Reading a nanobody interface on a DUF2179 protein

The target, a DUF2179 domain-containing protein from Bacillota: MLDKMHFQNINMTAMIFTKNKEIQKVIMKEMGRGVTYWKGAGAYTNTDTYILLTVINKYEEDQIRRIVEAQDPHAFVILSEGMRVSGNFERRL

The starting nanobody: QVQLVESGGGLVQAGGSLRLSCAASGRTSDILVVGWFRQAPGKEREIVGAILIRDGPTYYADSVRGRVTISRDYAQNTVYLQMNSLKPEDTAVYYCAAALRPSGSSYYYWVRDLYWGQGTQVTVSS

The predicted pose of the binder on its target:
Amino acid sequence: MLDKMHFQNINMTAMIFTKNKEIQKVIMKEMGRGVTYWKGAGAYTNTDTYILLTVINKYEEDQIRRIVEAQDPHAFVILSEGMRVSGNFERRL
Amino acid sequence: QVQLVESGGGLVQAGGSLRLSCAASGRTSDILVVGWFRQAPGKEREIVGAILIRDGPTYYADSVRGRVTISRDYAQNTVYLQMNSLKPEDTAVYYCAAALRPSGSSYYYWVRDLYWGQGTQVTVSS
């Protein structure tokens, strides 16, 4: 079976581990992408932590990197292809 | 490199419980996070939850919150997914996956790609 990935429509899921959940608002405003977040549990610190999930186009990697680094330089980010995030994804040009 | 092997899947009745294991070998000291994922027939793979290995916080999708617990055993390089109050909609192939620090980097906060296990089937009957 041929590879089903299309160059113009390569979707990536960004998983952002951060103490700053307000990053979701910056992503929504500047990139127009929906963001889901889940609060961390069982941490040994008193500081809340979160995972933020958003689907981006492969060409938006640098934009999301700049946003995350500016808002939380200690964030940990995983970019992965082929993973579904719940909800509708609207393509941006 | 790292290899991940899931085990513990099987057939269980609704309302039941099951514990999945993700055994890691290879570059296990470089594992930053282990995630649990599932894929139902005809659907894309979705995240169930994750654990940050070093500090221990766990994260859960809203669809499973309160019904699953992720834990780890450092001595055996194993991460567990305890699933309780199982529903037929939890039927899927469950995968663990790991994100690793790249070799030689002490400041790498951006990880591309995950290392995946082979998956283990969970079937929840009515």
């Amino acid at each position: 079976m041929l590879d089903k990935m299309h160059f113009q429509n390569i979707n990536m899921t960004a998983m952002i581990f951060t103490k700053n959940k307000e990053i979701q608002k910056v992503i929504m405003k500047e990139m127009g992408r929906g963001v889901t977040y889940w609060k961390g549990a069982g941490a040994y610190t008193n500081t809340d932590t979160y995972i933020l999930l958003t689907v981006i186009n492969k060409y938006e990697e640098d934009q999301i990197r700049r946003i995350v680094e500016a808002q939380d330089p200690h964030a940990f980010v995983i970019l992965s292809e082929g993973m579904r995030v719940s909800g509708n994804f609207e393509r941006r040009l | 490199q790292v290899q991940l092997v899931e085990s513990g899947g099987g057939l269980v009745q609704a309302g039941g419980s099951l514990r999945l294991s993700c055994a890691a070998s290879g570059r296990t000291s470089d594992i930053l996070v282990v995630g649990w994922f599932r894929q139902a027939p005809g659907k894309e793979r979705e995240i169930v939850g994750a654990i940050l290995i070093r500090d221990g916080p766990t994260y859960y999708a809203d669809s499973v919150r309160g019904r699953v617990t992720i834990s780890r055993d450092y001595a055996q390089n194993t991460v567990y997914l305890q699933m309780n109050s199982l529903k037929p909609e939890d039927t899927a192939v469950y995968y663990c996956a790991a994100a690793l620090r790249p070799s030689g980097s002490s400041y790498y906060y951006w990880v591309r790609d995950l290392y995946w296990g082979q998956g283990t089937q969970v079937t929840v009957s009515s």

The site was a set of target strands with neighbouring loops and a helix. The nanobody's CDR3 paired backbone to backbone with the target's Val77 and Leu79, CDR2 lay over the target's Phe17 and Gly40, and framework residues reached the target's Met83 and Arg84. Numbering runs sequentially along each chain, without an antibody scheme.

All structures and outcomes here reflect how a predictive model saw the interface, and none was measured at the bench. Each mutant was built on, and compared with, the best design up to that point, called the reference.

D55E+P57V+Y107G+W110Y strengthened the modelled interaction and became the reference. In CDR3, Tyr110 kept the tryptophan's packing on the target's Arg65, Val77 and Leu79 and added a hydrogen bond to Glu61, a natural partner for a phenol. In CDR2, Val57 traded the target's Ala43 for Gly40 and Thr45. The binder's Glu55 and Gly107 hardly engaged. No single mutation could be credited.

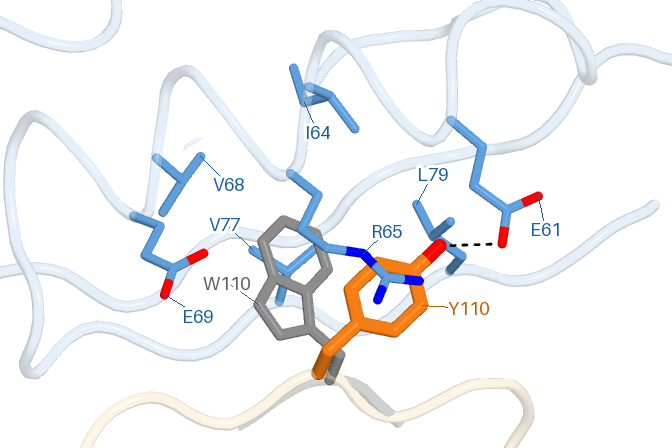
W110Y near the target's Glu61, Arg65, Val77 and Leu79, with the old side chain gray, the new one orange and target residues blue. Here and below, any dashes link polar atoms that lie close in one sampled model; the description keeps to bonds found in a majority of the models.

L52T+G56R+Y108V+Y110R made the modelled interaction much weaker, and the pose shifted. The binder's Tyr108 had packed on the target's Glu69, Pro73 and Val77, with a backbone hydrogen bond to Pro73; valine sat by Arg65, Val77 and Leu79 instead. Arg110 exchanged its packing for salt bridges to the target's Glu61 and Glu81. In CDR2, Thr52 lost the target's Phe76 and Arg56 found no partner. The new charge pairs apparently could not make up for the disruption.

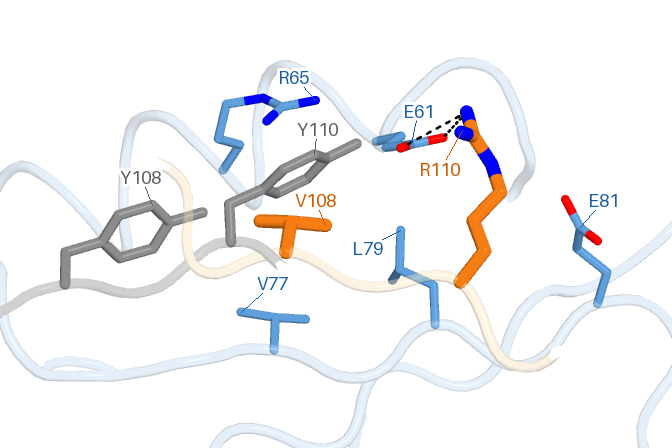
Y108V and Y110R near the target's Glu61, Arg65, Val77, Leu79 and Glu81, with the old binder laid onto the new pose.

With G56R+Y59I, the modelled interaction weakened sharply. The binder's Tyr59 had lain against the target's Phe17, Lys39, Gly40, Tyr50 and Ile51 while hydrogen bonding to Thr49. Isoleucine picked up Trp38 but lost Lys39, Tyr50 and the hydrogen bond. That was the likelier cause, although Arg56, as peripheral as the glycine it replaced, could have contributed.

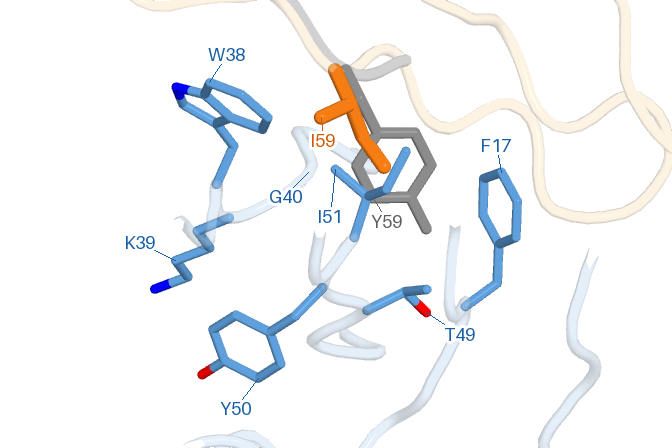
Y59I among the target's Phe17, Trp38, Lys39, Thr49, Tyr50 and Ile51.

Y59K alone left the modelled interaction far weaker, with no pose that could be trusted. Lysine's contacts therefore could not be read, but the mutation isolated this CDR2 position. A flexible, charged chain was presumably a poor substitute for a ring in a largely hydrophobic patch beside the target's own Lys39.

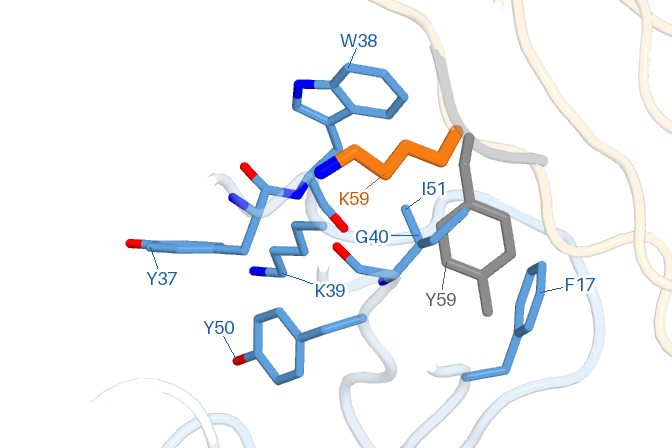
Y59K laid onto the earlier design's pose, near the target's Phe17, Lys39, Tyr50 and Ile51.

V57S+Y108D weakened the modelled interaction. Ser57 gave up valine's packing on the target's Gly40 and Thr45, and Asp108 merely grazed the target's Pro73 to Ala75 loop, without tyrosine's packing or backbone hydrogen bond. Both mutations removed nonpolar surface, and the aspartate may also have been unwelcome near the target's Glu69.

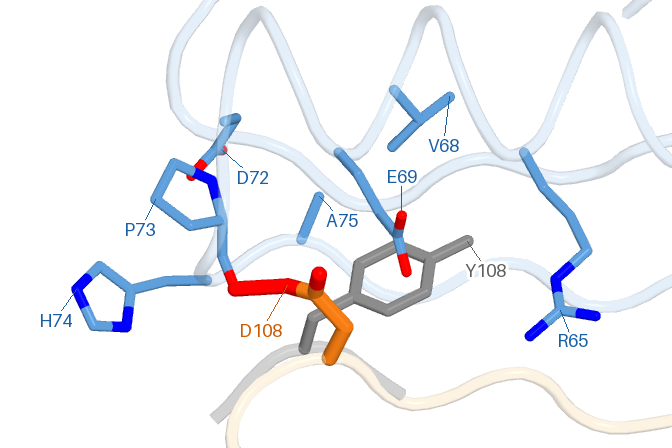
Y108D near the target's Glu69, Pro73, His74 and Ala75.

I53W+E55D+G107Y+Y109L left the modelled interaction about level, so the reference stayed. The pose shifted: Tyr107 took over Tyr109's packing on the target's Phe76 and bonded to the Val77 backbone, while Leu109's backbone bonds moved from the target's Ala75 and Val77 to Val77 and Leu79. CDR3 seemed to have slid along the strand into a comparable pairing. The binder's positions 53 and 55 remained largely out of contact.

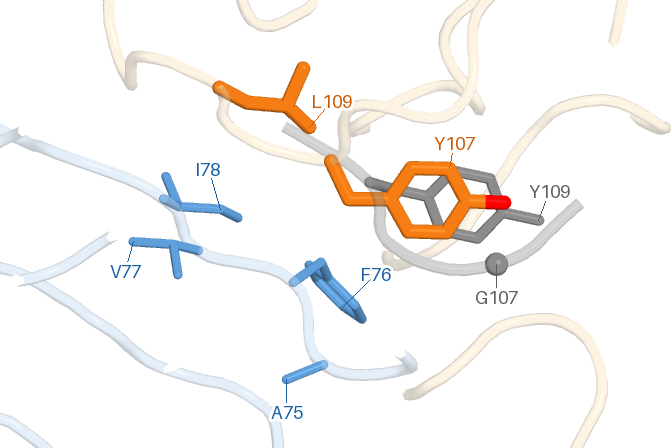
Y109L and G107Y along the target's Ala75 to Ile78, with the old binder laid onto the new pose.

T58W gave a much weaker modelled interaction. In CDR2, Thr58 had bonded to the backbone of the target's Ala41 through both main chain and side chain. Tryptophan kept the main-chain bond, lost the other, and packed on the target's Gly42 and Ala43. Its bulk may have suited this close approach to a loop poorly, though the contacts alone hardly explained so large a drop.

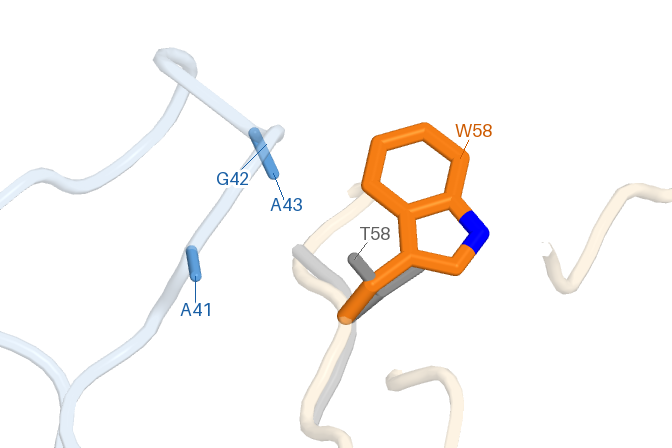
T58W beside the target's Ala41, Gly42 and Ala43.

After Y110L, the modelled interaction was essentially unchanged, and tyrosine was retained. The leucine packed only on the target's Leu79, giving up Glu61, Arg65 and Val77. This suggested that the tyrosine's hydrogen bond was dispensable and that modest hydrophobic contact sufficed here.

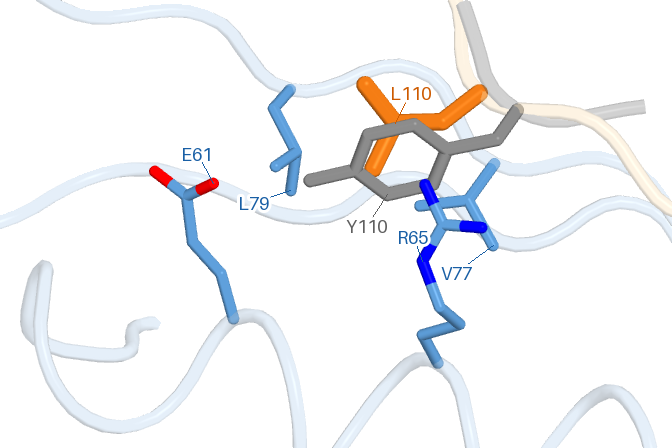
Y110L near the target's Glu61, Arg65, Val77 and Leu79.

L52F made the modelled interaction weaker. In CDR2, Leu52 had bridged the target's Phe17 and Phe76, whereas phenylalanine reached only Phe76. A salt bridge gained between the binder's Glu44 and the target's Arg84 did not compensate. Leucine probably fitted between the aromatic rings better than a larger, flat side chain.

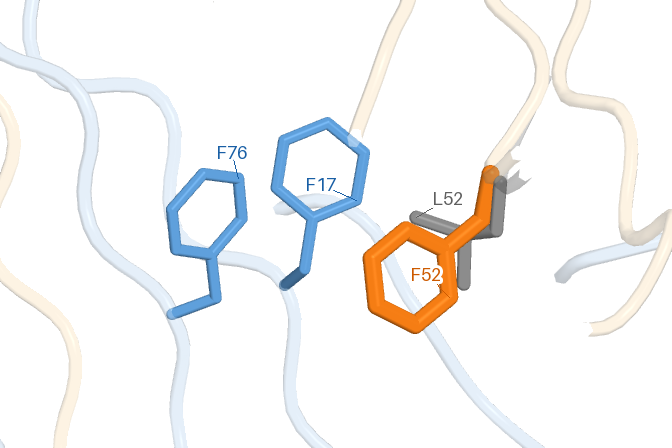
L52F with the target's Phe17 and Phe76.

T58S+Y109A produced a stronger modelled interaction and was carried forward as the reference. Ser58 preserved threonine's hydrogen bonds to the target's Ala41. Ala109 shed the tyrosine's packing on the target's Phe76 but kept the backbone bonds to Ala75 and Val77. Elsewhere, the binder's Val33 gained the target's Ile78, and Tyr108 bonded to the backbone of the target's Arg65. Smaller side chains may have let the loops settle, but their shares could not be separated.

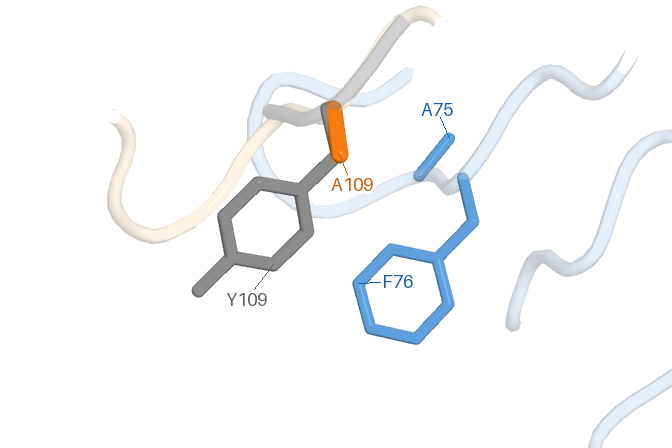
Y109A beside the target's Ala75 and Phe76.

With Y108F, the modelled interaction grew stronger, and this mutant became the reference. Removing the hydroxyl cost the hydrogen bond to the target's Arg65 backbone. The ring now packed on Arg65 as well as Val68, Glu69, Pro73, Ala75 and Val77, and the backbone bond to Pro73 survived. This pocket between helix and strand apparently preferred a purely nonpolar ring. The gain came despite the binder's Ser58 losing its side-chain bond to the target's Ala41.

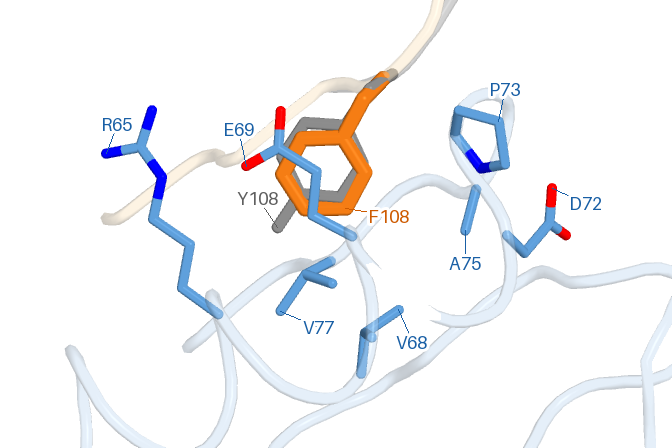
Y108F among the target's Arg65, Val68, Glu69, Pro73, Ala75 and Val77.

L32A+A50I+R101H+F108M weakened the modelled interaction. Met108 stayed in the pocket but no longer reached the target's Arg65 or Val77. The binder's Ala32 in CDR1 still met the target's Phe76, Ile50 in CDR2 still met Phe17, and His101 in CDR3 remained marginal. Poorer pocket filling was plausible, though the binder's Leu52 and Val111 also lost the target's Phe76 and Ile78, respectively.

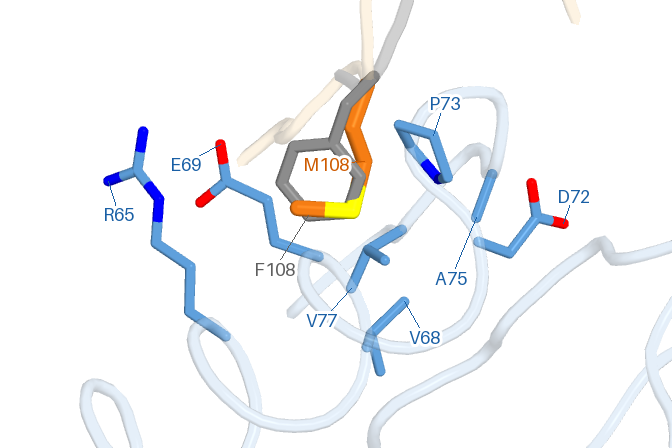
F108M among the target's Arg65, Val68, Glu69, Pro73 and Val77.

Under Y110K+R112G, the modelled interaction became far weaker. Neither new CDR3 residue held a lasting contact. Gone were Tyr110's packing and hydrogen bond, and Arg112's salt bridge to the target's Glu61. The binder's Phe108 also lost its backbone bond to the target's Pro73. Since leucine had been tolerated at 110, the lost hydrophobic contact or salt bridge probably mattered more than the hydroxyl.

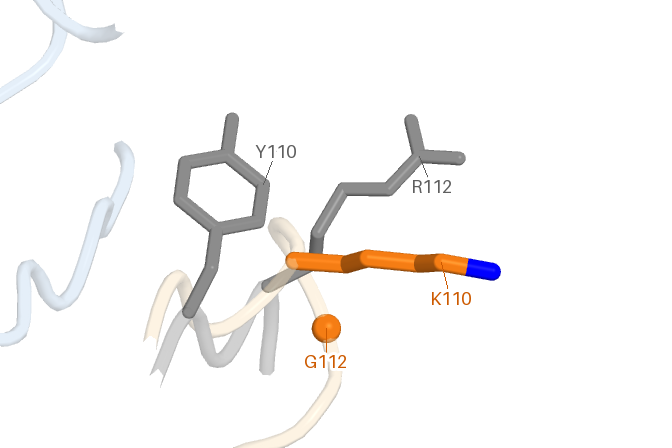
Y110K and R112G, with the old binder laid onto the new pose and no target residue close enough to draw.

Y59L+G107L+V111L+R112D greatly weakened the modelled interaction. Leu59 lost the target's Phe17, Lys39 and Thr49. In CDR3, Leu107 gained a backbone bond to the target's Val77 while Leu111 lost one, though it still packed on Ile78 and added Ser80. Asp112 forfeited the salt bridge, bearing the same charge as the target's Glu61. The losses at 59 and 112 echoed earlier mutants, but neither was isolated.

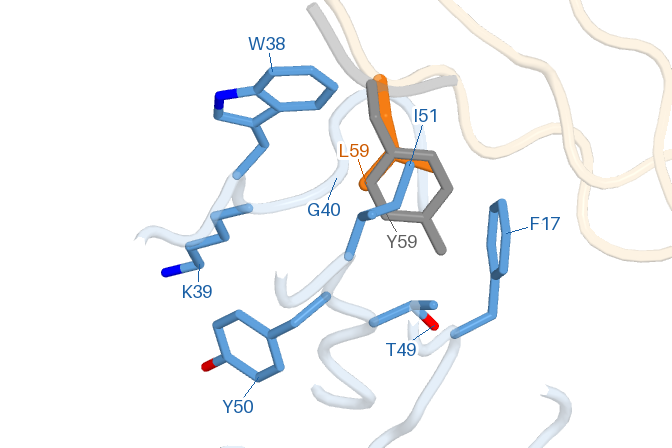
Y59L among the target's Phe17, Lys39, Gly40, Thr49, Tyr50 and Ile51.

F108D+V111D left the modelled interaction roughly the same and was not adopted. The nanobody took a different pose, in which neither aspartate steadily touched the target. Phe108's pocket contacts vanished, as did Val111's pairing with the target's Val77 and Leu79 and its packing on Ile78. The contacts did not explain the level outcome, which was no evidence that the original pose tolerated these charges.

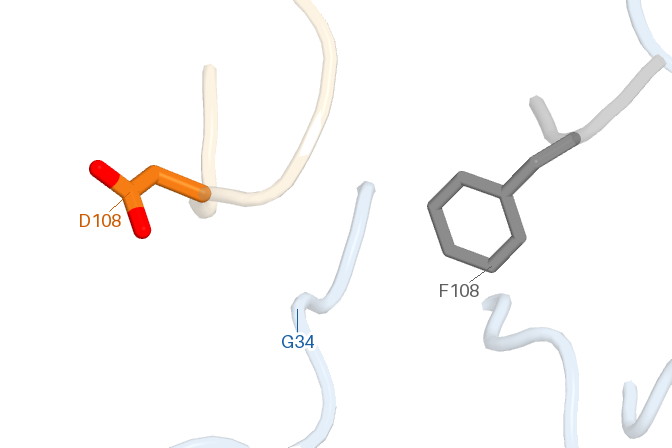
F108D near the target's Gly34, with the old binder laid onto the new pose.

F108I made the modelled interaction much weaker. Isoleucine still packed on the target's Val68, Glu69, Pro73 and Ala75, but lost Arg65, Val77 and the backbone bond to Pro73. The binder's Ala109 also lost its bond to the target's Ala75. Hydrophobicity alone seemed insufficient: a short, branched side chain could not span the pocket as the ring had.

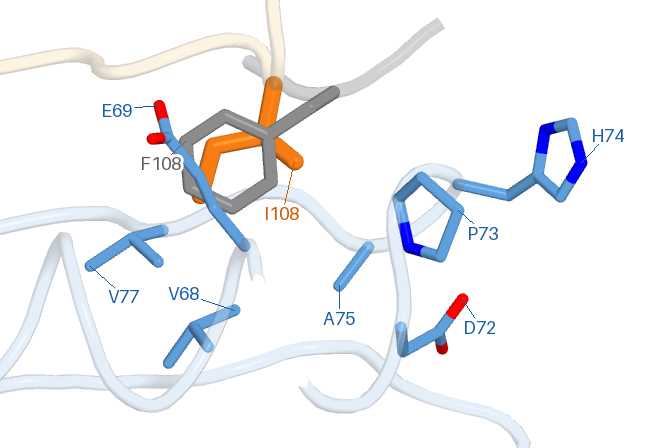
F108I among the target's Val68, Glu69, Pro73, Ala75 and Val77.

The best design overall was the reference established by Y108F, carrying D55E+P57V+T58S+Y107G+Y108F+Y109A+W110Y. Its modelled interaction was far stronger than the starting nanobody's, and its interface was predicted with confidence.

Its sequence: QVQLVESGGGLVQAGGSLRLSCAASGRTSDILVVGWFRQAPGKEREIVGAILIREGVSYYADSVRGRVTISRDYAQNTVYLQMNSLKPEDTAVYYCAAALRPSGSSGFAYVRDLYWGQGTQVTVSS

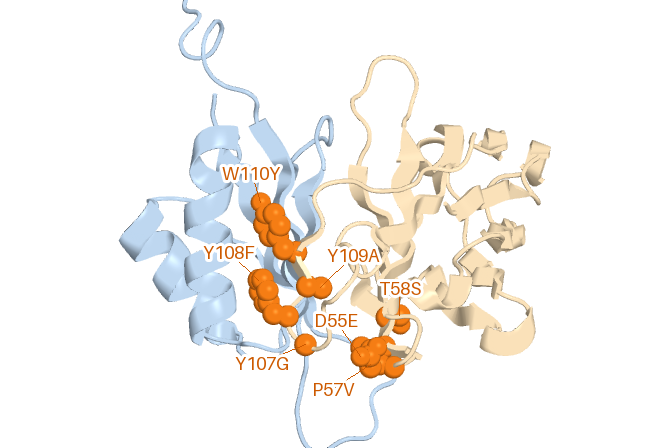
The whole final complex, with the target pale blue, the binder pale orange and side chains that differ from the start as orange spheres.

For this target, the predictions favored a CDR3 that paired through binder positions 109 and 111 with the target's Ala75, Val77 and Leu79, with aromatic anchors on both CDR2 and CDR3. Binder position 108 did best with phenylalanine, filling the pocket by the target's Val68, Pro73 and Val77. Position 59 did best with tyrosine, combining broad packing around the target's Phe17 and Ile51 with a hydrogen bond to Thr49.

Around those anchors, the predictions favored leucine at binder position 52, a small hydroxyl side chain at 58, and tyrosine or leucine at 110, while alanine sufficed at 109. Arginine at 112, facing the target's Glu61, looked worth keeping, though it was never changed alone. They argued against bulk at 52 or 58, against replacing either aromatic anchor with an aliphatic or charged residue, and, less directly, against positive charge at 56 or 110.